# Mutating a minibinder against a Thermoproteus metallopeptidase

Our target is a predicted metallopeptidase from Thermoproteus.

Target sequence: MPRLIGYERAAKFIAERSGLPHLRRVEVYVVATDARSRAYARIWGLSKALQEALDLGPLYVIELLKEFWRLQCPEKAKVLAHELAHIPTTTSGALRPHNAAFWRDYKALLRASEDACPLIKEADRAGTSSL

Starting binder sequence: SRAERFRRLLAKAARLVRELRAEIASSDSSPAEVRRLRAQIIDVLIKLIFLGGGGKREDYSPPDDPEELAFLAQ

Every structure and outcome here is a computer prediction, with nothing measured in the lab.

## Leu48Trp + Ser61Trp

We begin with Leu48Trp + Ser61Trp, which is computed to be strongly unfavorable against the starting design, our first incumbent. Trp48, in the binder's second helix, finds a new contact with target Leu50. In the binder's loop, Ser61 only grazes the target, whereas Trp61 lies against its Tyr40, Leu71, Glu75, Lys78 and Val79. Meanwhile, the binder's first helix loses contacts with target Leu54 and Asp55. The added bulk may shift the binder, though we can't blame either tryptophan alone.

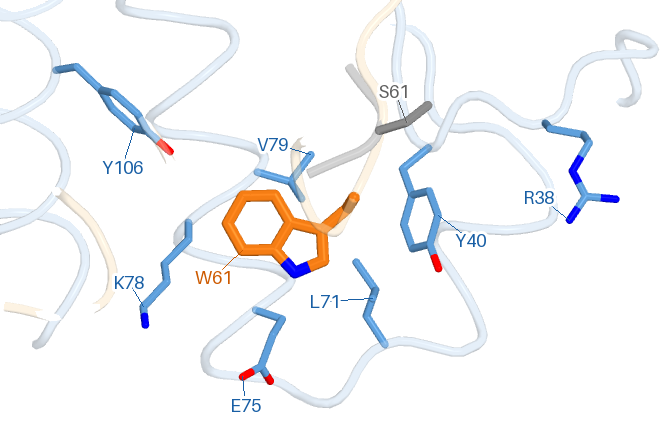
Ser61Trp, with the old side chain gray, the new one orange, and target residues including Tyr40, Lys78 and Val79 blue. Throughout, dashed lines are the polar contacts of just the one model drawn; the text counts only contacts that most of the models share.

## Phe50Lys + Glu67Ala

Phe50Lys + Glu67Ala is computed to be unfavorable. Phe50, in the binder's second helix, rests on target Met1, Val31, Trp44, Val61 and Glu63. Lysine keeps Trp44 and forms a salt bridge with Glu63, but gives up the rest and sits near the like charge of target Arg42. In the third helix, Ala67 lets go of target Trp103. A charge on a largely hydrophobic patch is one plausible cost.

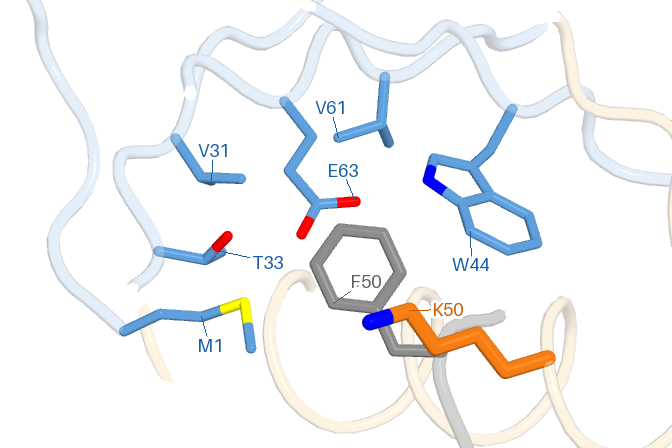
Phe50Lys among target Met1, Val31, Trp44, Val61 and Glu63.

## Arg38Gln + Glu67Gly

Next comes Arg38Gln + Glu67Gly, computed to be neutral, so the incumbent stays. Gln38, in the binder's second helix, drops the salt bridge to target Glu27, and Gly67 scarcely reaches target Trp103. Neither original contact seems essential, which points toward Lys50 as the trouble in the previous mutant.

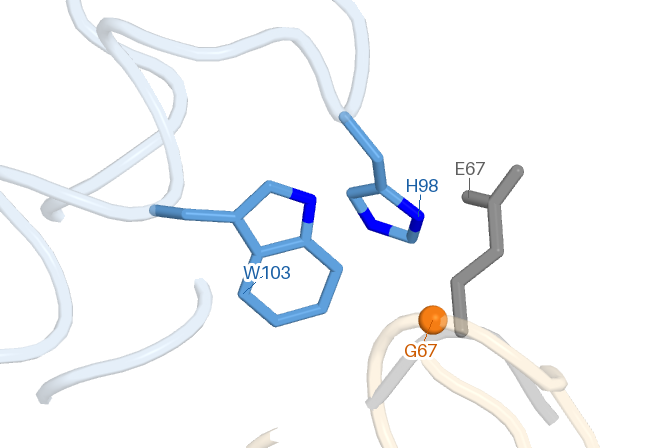
Glu67Gly with target His98 and Trp103.

## Phe50Tyr

On its own, Phe50Tyr is computed to be unfavorable. The ring still touches target Met1 and Trp44, reaches Thr33 and adds a hydrogen bond to Glu63, but it leaves Val31 and Val61. We can infer that this patch prefers a plain hydrophobic ring, and that the hydrogen bond doesn't repay the cost of accommodating a hydroxyl.

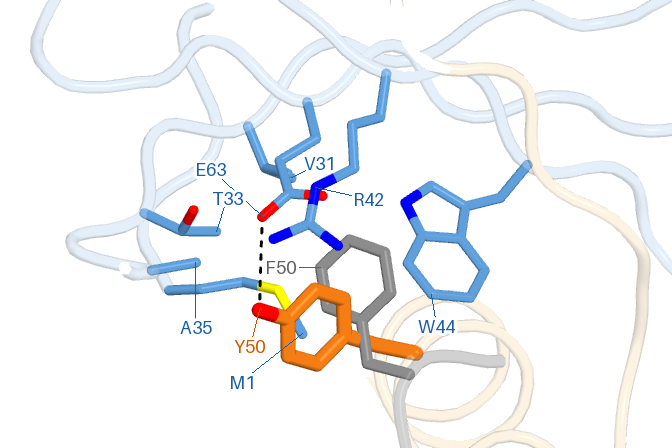
Phe50Tyr beside target Met1, Val31, Thr33, Trp44 and Glu63.

## Glu58Leu

Moving to the binder's loop, Glu58Leu is computed to make no real difference. Like glutamate, leucine touches target His86, and it adds contact with target Leu95 and a backbone hydrogen bond to Ile43. These additions bring no evident gain, and we keep Glu58.

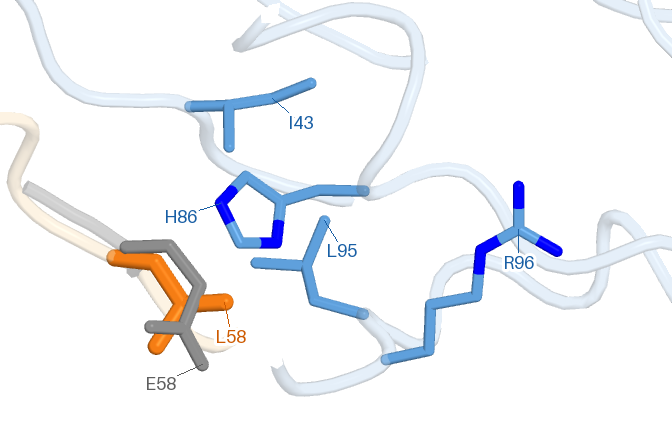
Glu58Leu near target Ile43, His86 and Leu95.

## Ile42Met

The Ile42Met mutant is computed to be unfavorable. From the binder's second helix, isoleucine leans on target Arg3 and Tyr29. Methionine keeps Tyr29 but trades Arg3 for target Leu59. Its longer, more flexible chain may fit this space less comfortably.

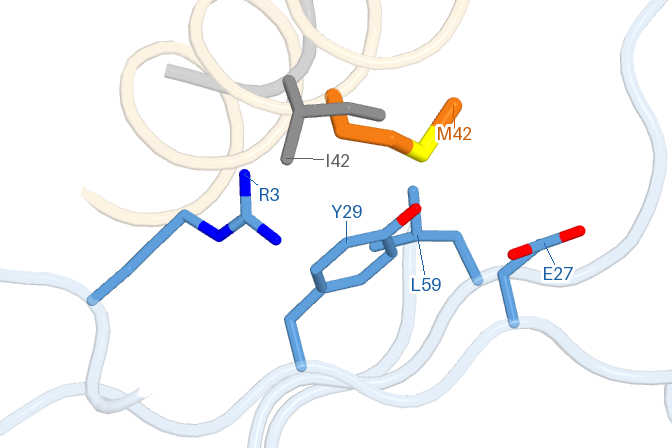
Ile42Met with target Arg3, Glu27, Tyr29 and Leu59.

## Ile42Leu + Glu68Lys

Together, Ile42Leu + Glu68Lys are computed to be unfavorable. Leu42 retains target Arg3 and Tyr29, although nearby binder Ile46 loses target Arg3 and Val31. In the third helix, Lys68 stays against target Trp103 and Tyr106 but exchanges a hydrogen bond to Tyr106 for one to His82. Disturbed helix packing, the charge reversal or both could be responsible.

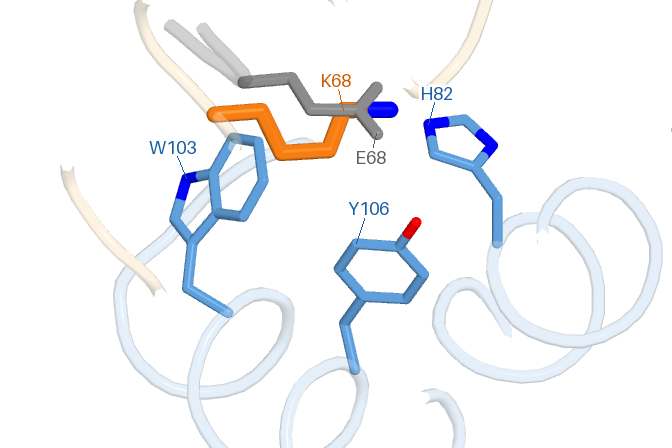
Glu68Lys alongside target His82, Trp103 and Tyr106.

## Arg38Asn + Phe50Thr

For Arg38Asn + Phe50Thr, the effect is computed to be unfavorable. Binder Asn38 has no salt bridge to target Glu27, and the small Thr50 reaches only target Met1 and Trp44. Since we have seen that bridge go without harm, the missing phenyl ring is the likelier cause.

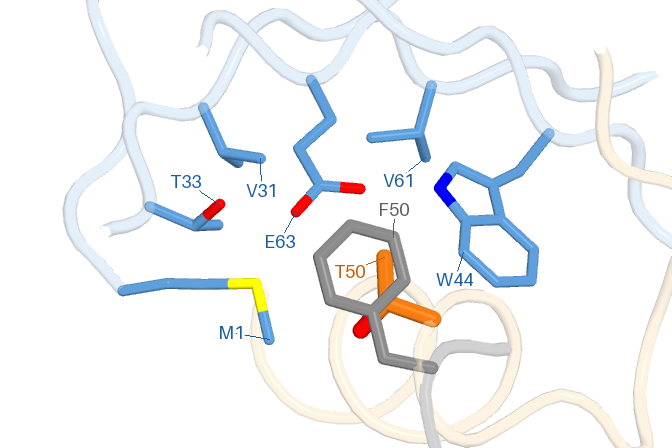
Phe50Thr amid target Met1, Val31, Trp44, Val61 and Glu63.

## Ala39Asp + Ser61Leu

Ala39Asp + Ser61Leu is computed to be favorable, and this mutant becomes the incumbent. Ala39, in the binder's second helix, hardly meets target Arg3, while aspartate forms a salt bridge with it. In the loop, Leu61 replaces serine's glancing contacts with packing against target Tyr40, Val79 and His82. Charge pairing and hydrophobic burial both make chemical sense, but we can't divide the credit.

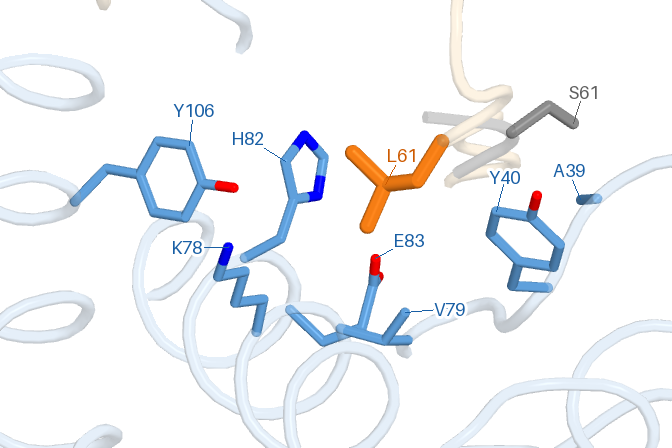
Ser61Leu with target residues including Tyr40, Val79 and His82.

## Val17Phe + Asp59Met

Against the new incumbent, Val17Phe + Asp59Met is computed to be strongly unfavorable. In the binder's first helix, Phe17 keeps target Leu56 and adds Leu54, but binder Leu10 loses Leu54, and binder Arg21 loses its packing and hydrogen bond with target Asp55.

In the incumbent's loop, Asp59 hydrogen-bonds to target His86 and His98. Methionine forfeits those bonds, lying against target Val79 and His82 and pairing its backbone with Tyr40 and Ala41. A crowded helix or a rearranged loop could explain the drop.

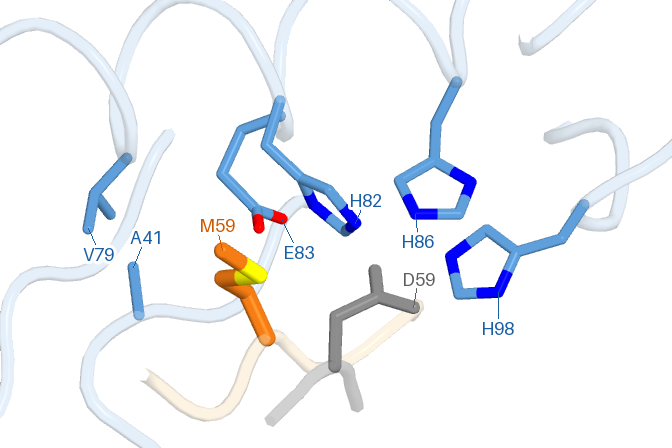
Asp59Met among target Ala41, Val79, His82, His86 and His98.

## Phe71Trp

In the binder's third helix, Phe71Trp is computed to be neutral. Either ring rests on target Trp103 and Lys107. The larger one finds no new partner, and phenylalanine stays.

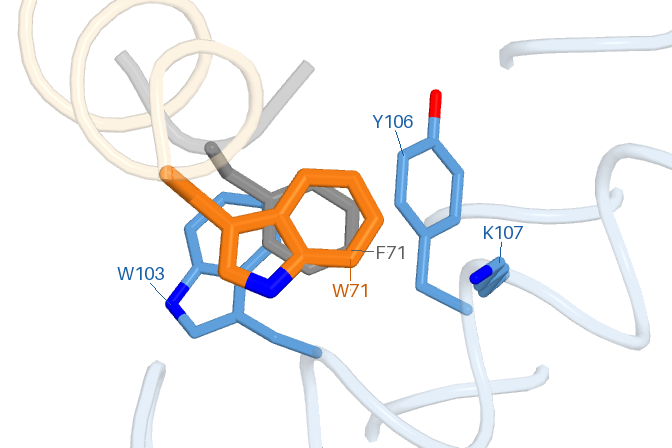
Phe71Trp next to target Trp103, Tyr106 and Lys107.

## Leu45Met

Leu45Met, in the binder's second helix, is computed to be unfavorable. Leucine touches target Leu56 and Leu59, and methionine extends that to Leu46 and Leu54. Yet the binder's loop loses contacts, including the hydrogen bond from Asp59 to target His86 and the packing of Leu61 against target His82. A local gain may be paid for elsewhere.

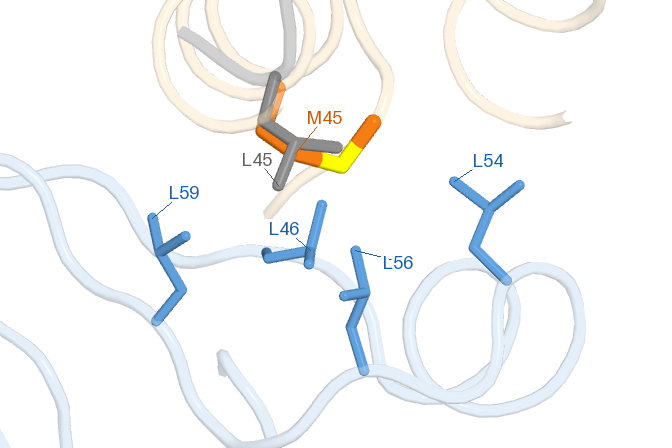
Leu45Met with target Leu46, Leu54, Leu56 and Leu59.

## Arg57Ser

Now take Arg57Ser, which is computed to be favorable and is carried forward into the incumbent. In the binder's loop, arginine pairs its backbone with target Ile43 and touches His86, Leu95 and Pro97. Serine keeps the pairing and His86, and adds a hydrogen bond to the Ile43 backbone.

Its neighbors move as well. Binder Glu58 gains a hydrogen bond to target His98, while binder Asp59 gains one to target Ser37 and escapes the like charge of target Glu83. A small polar residue seems to let the loop settle better.

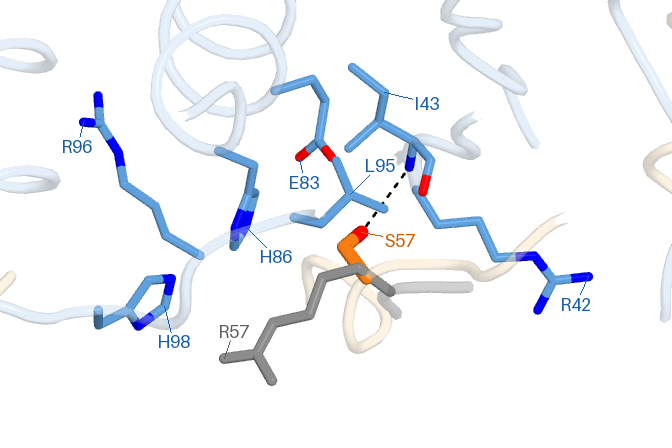
Arg57Ser near target Ile43, Glu83, His86, Leu95 and His98.

## Glu67Ala

Tried alone, Glu67Ala is computed to leave things about level, and it isn't kept. In this incumbent, neither side chain at this third-helix position holds a lasting contact with the target. That strengthens our suspicion of Lys50 in the earlier pair.

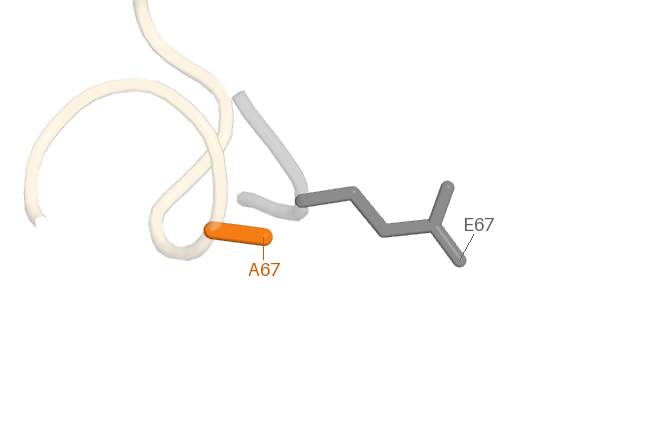
Glu67Ala, with no target residue near enough to draw.

## Ile42Ala

The Ile42Ala mutation is computed to be neutral, so isoleucine remains. Even alanine touches target Arg3 and Tyr29, while binder Leu45 picks up target Leu59 and binder Ile46 picks up Tyr29. These neighbors may compensate for the lost bulk. The site seems to tolerate shrinking better than lengthening, though methionine was tried in an earlier incumbent.

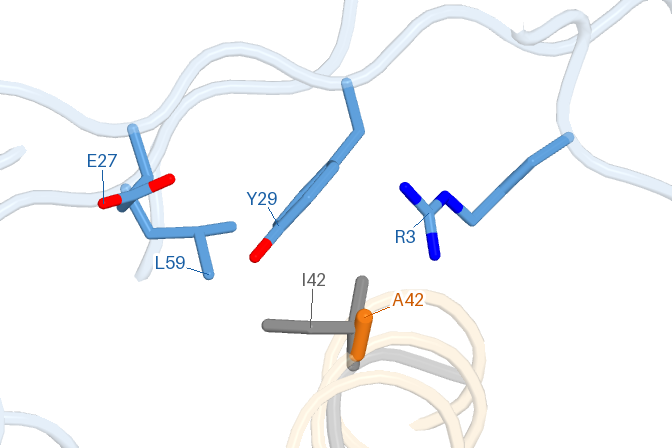
Ile42Ala beside target Arg3, Glu27, Tyr29 and Leu59.

## Gly55Ser

With Gly55Ser, the computed result is essentially unchanged, and the incumbent stands. Both residues pair the binder's strand with the backbone of target Gly45. That bond needs no side chain, which probably explains the tolerance.

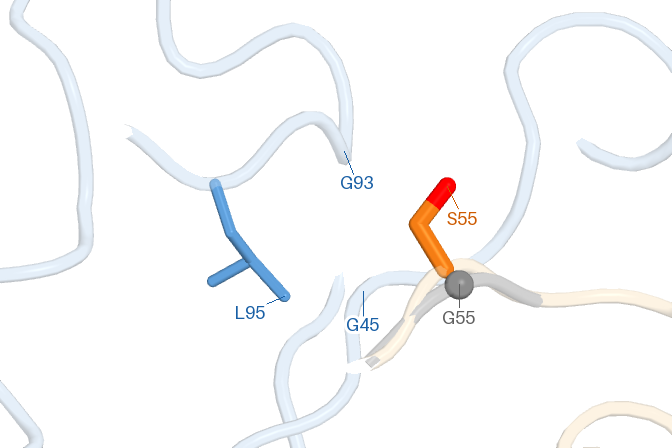
Gly55Ser with target Gly45, Gly93 and Leu95.

## Leu10Phe

Leu10Phe, in the binder's first helix, is computed to be neutral. Leucine touches target Leu54, and phenylalanine spreads onto Leu50 and Ala53 as well. The contacts don't tell us why wider coverage brings no benefit, and we keep leucine.

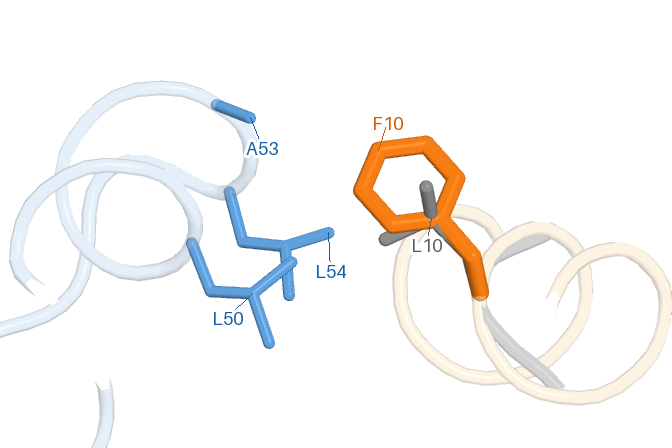
Leu10Phe alongside target Leu50, Ala53 and Leu54.

## Ala39Asp + Arg57Ser + Ser61Leu

The best design overall carries Ala39Asp + Arg57Ser + Ser61Leu. Relative to the start, this combination is computed to be strongly favorable, and its interface is predicted with confidence.

Final binder sequence: SRAERFRRLLAKAARLVRELRAEIASSDSSPAEVRRLRDQIIDVLIKLIFLGGGGKSEDYLPPDDPEELAFLAQ

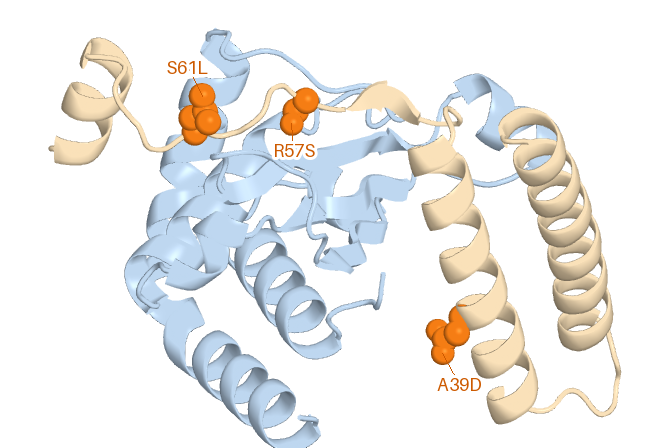
The final complex, with the target pale blue, the binder pale orange, and the side chains from Ala39Asp, Arg57Ser and Ser61Leu as orange spheres.

So what does this target want? The predictions favor a hydrophobic face on the binder's first two helices. Binder Phe6, Leu10, Ala13, Val17, Leu45 and Leu48 cover target Leu50, Leu54 and Leu56, while binder Ile46, Ile49 and Phe50 cover the patch around target Met1, Val31 and Trp44. Phenylalanine fares best of the residues tried at 50. Binder Arg21, Arg38 and Asp39 meet opposite charges at target Asp55, Glu27 and Arg3, although the Arg38 bridge appears dispensable.

Along the binder's strand and loop, they favor backbone pairing with the target, a small polar serine at 57, and probably aspartate at 59. Binder Tyr60, never mutated, sits against target Tyr40, Val79 and His82. Leucine at 61 is supported only together with Asp39, and it ends up against target Arg38 and Ala39. In the third helix, either aromatic ring tried at 71 suits target Trp103.

The predictions argue against polar or charged replacements at binder position 50, methionine at 42 or 45, the pair Ile42Leu + Glu68Lys, and above all the bulkier pairs Leu48Trp + Ser61Trp and Val17Phe + Asp59Met. They favor side chains that fit the available space, since touching more of the target is often no improvement.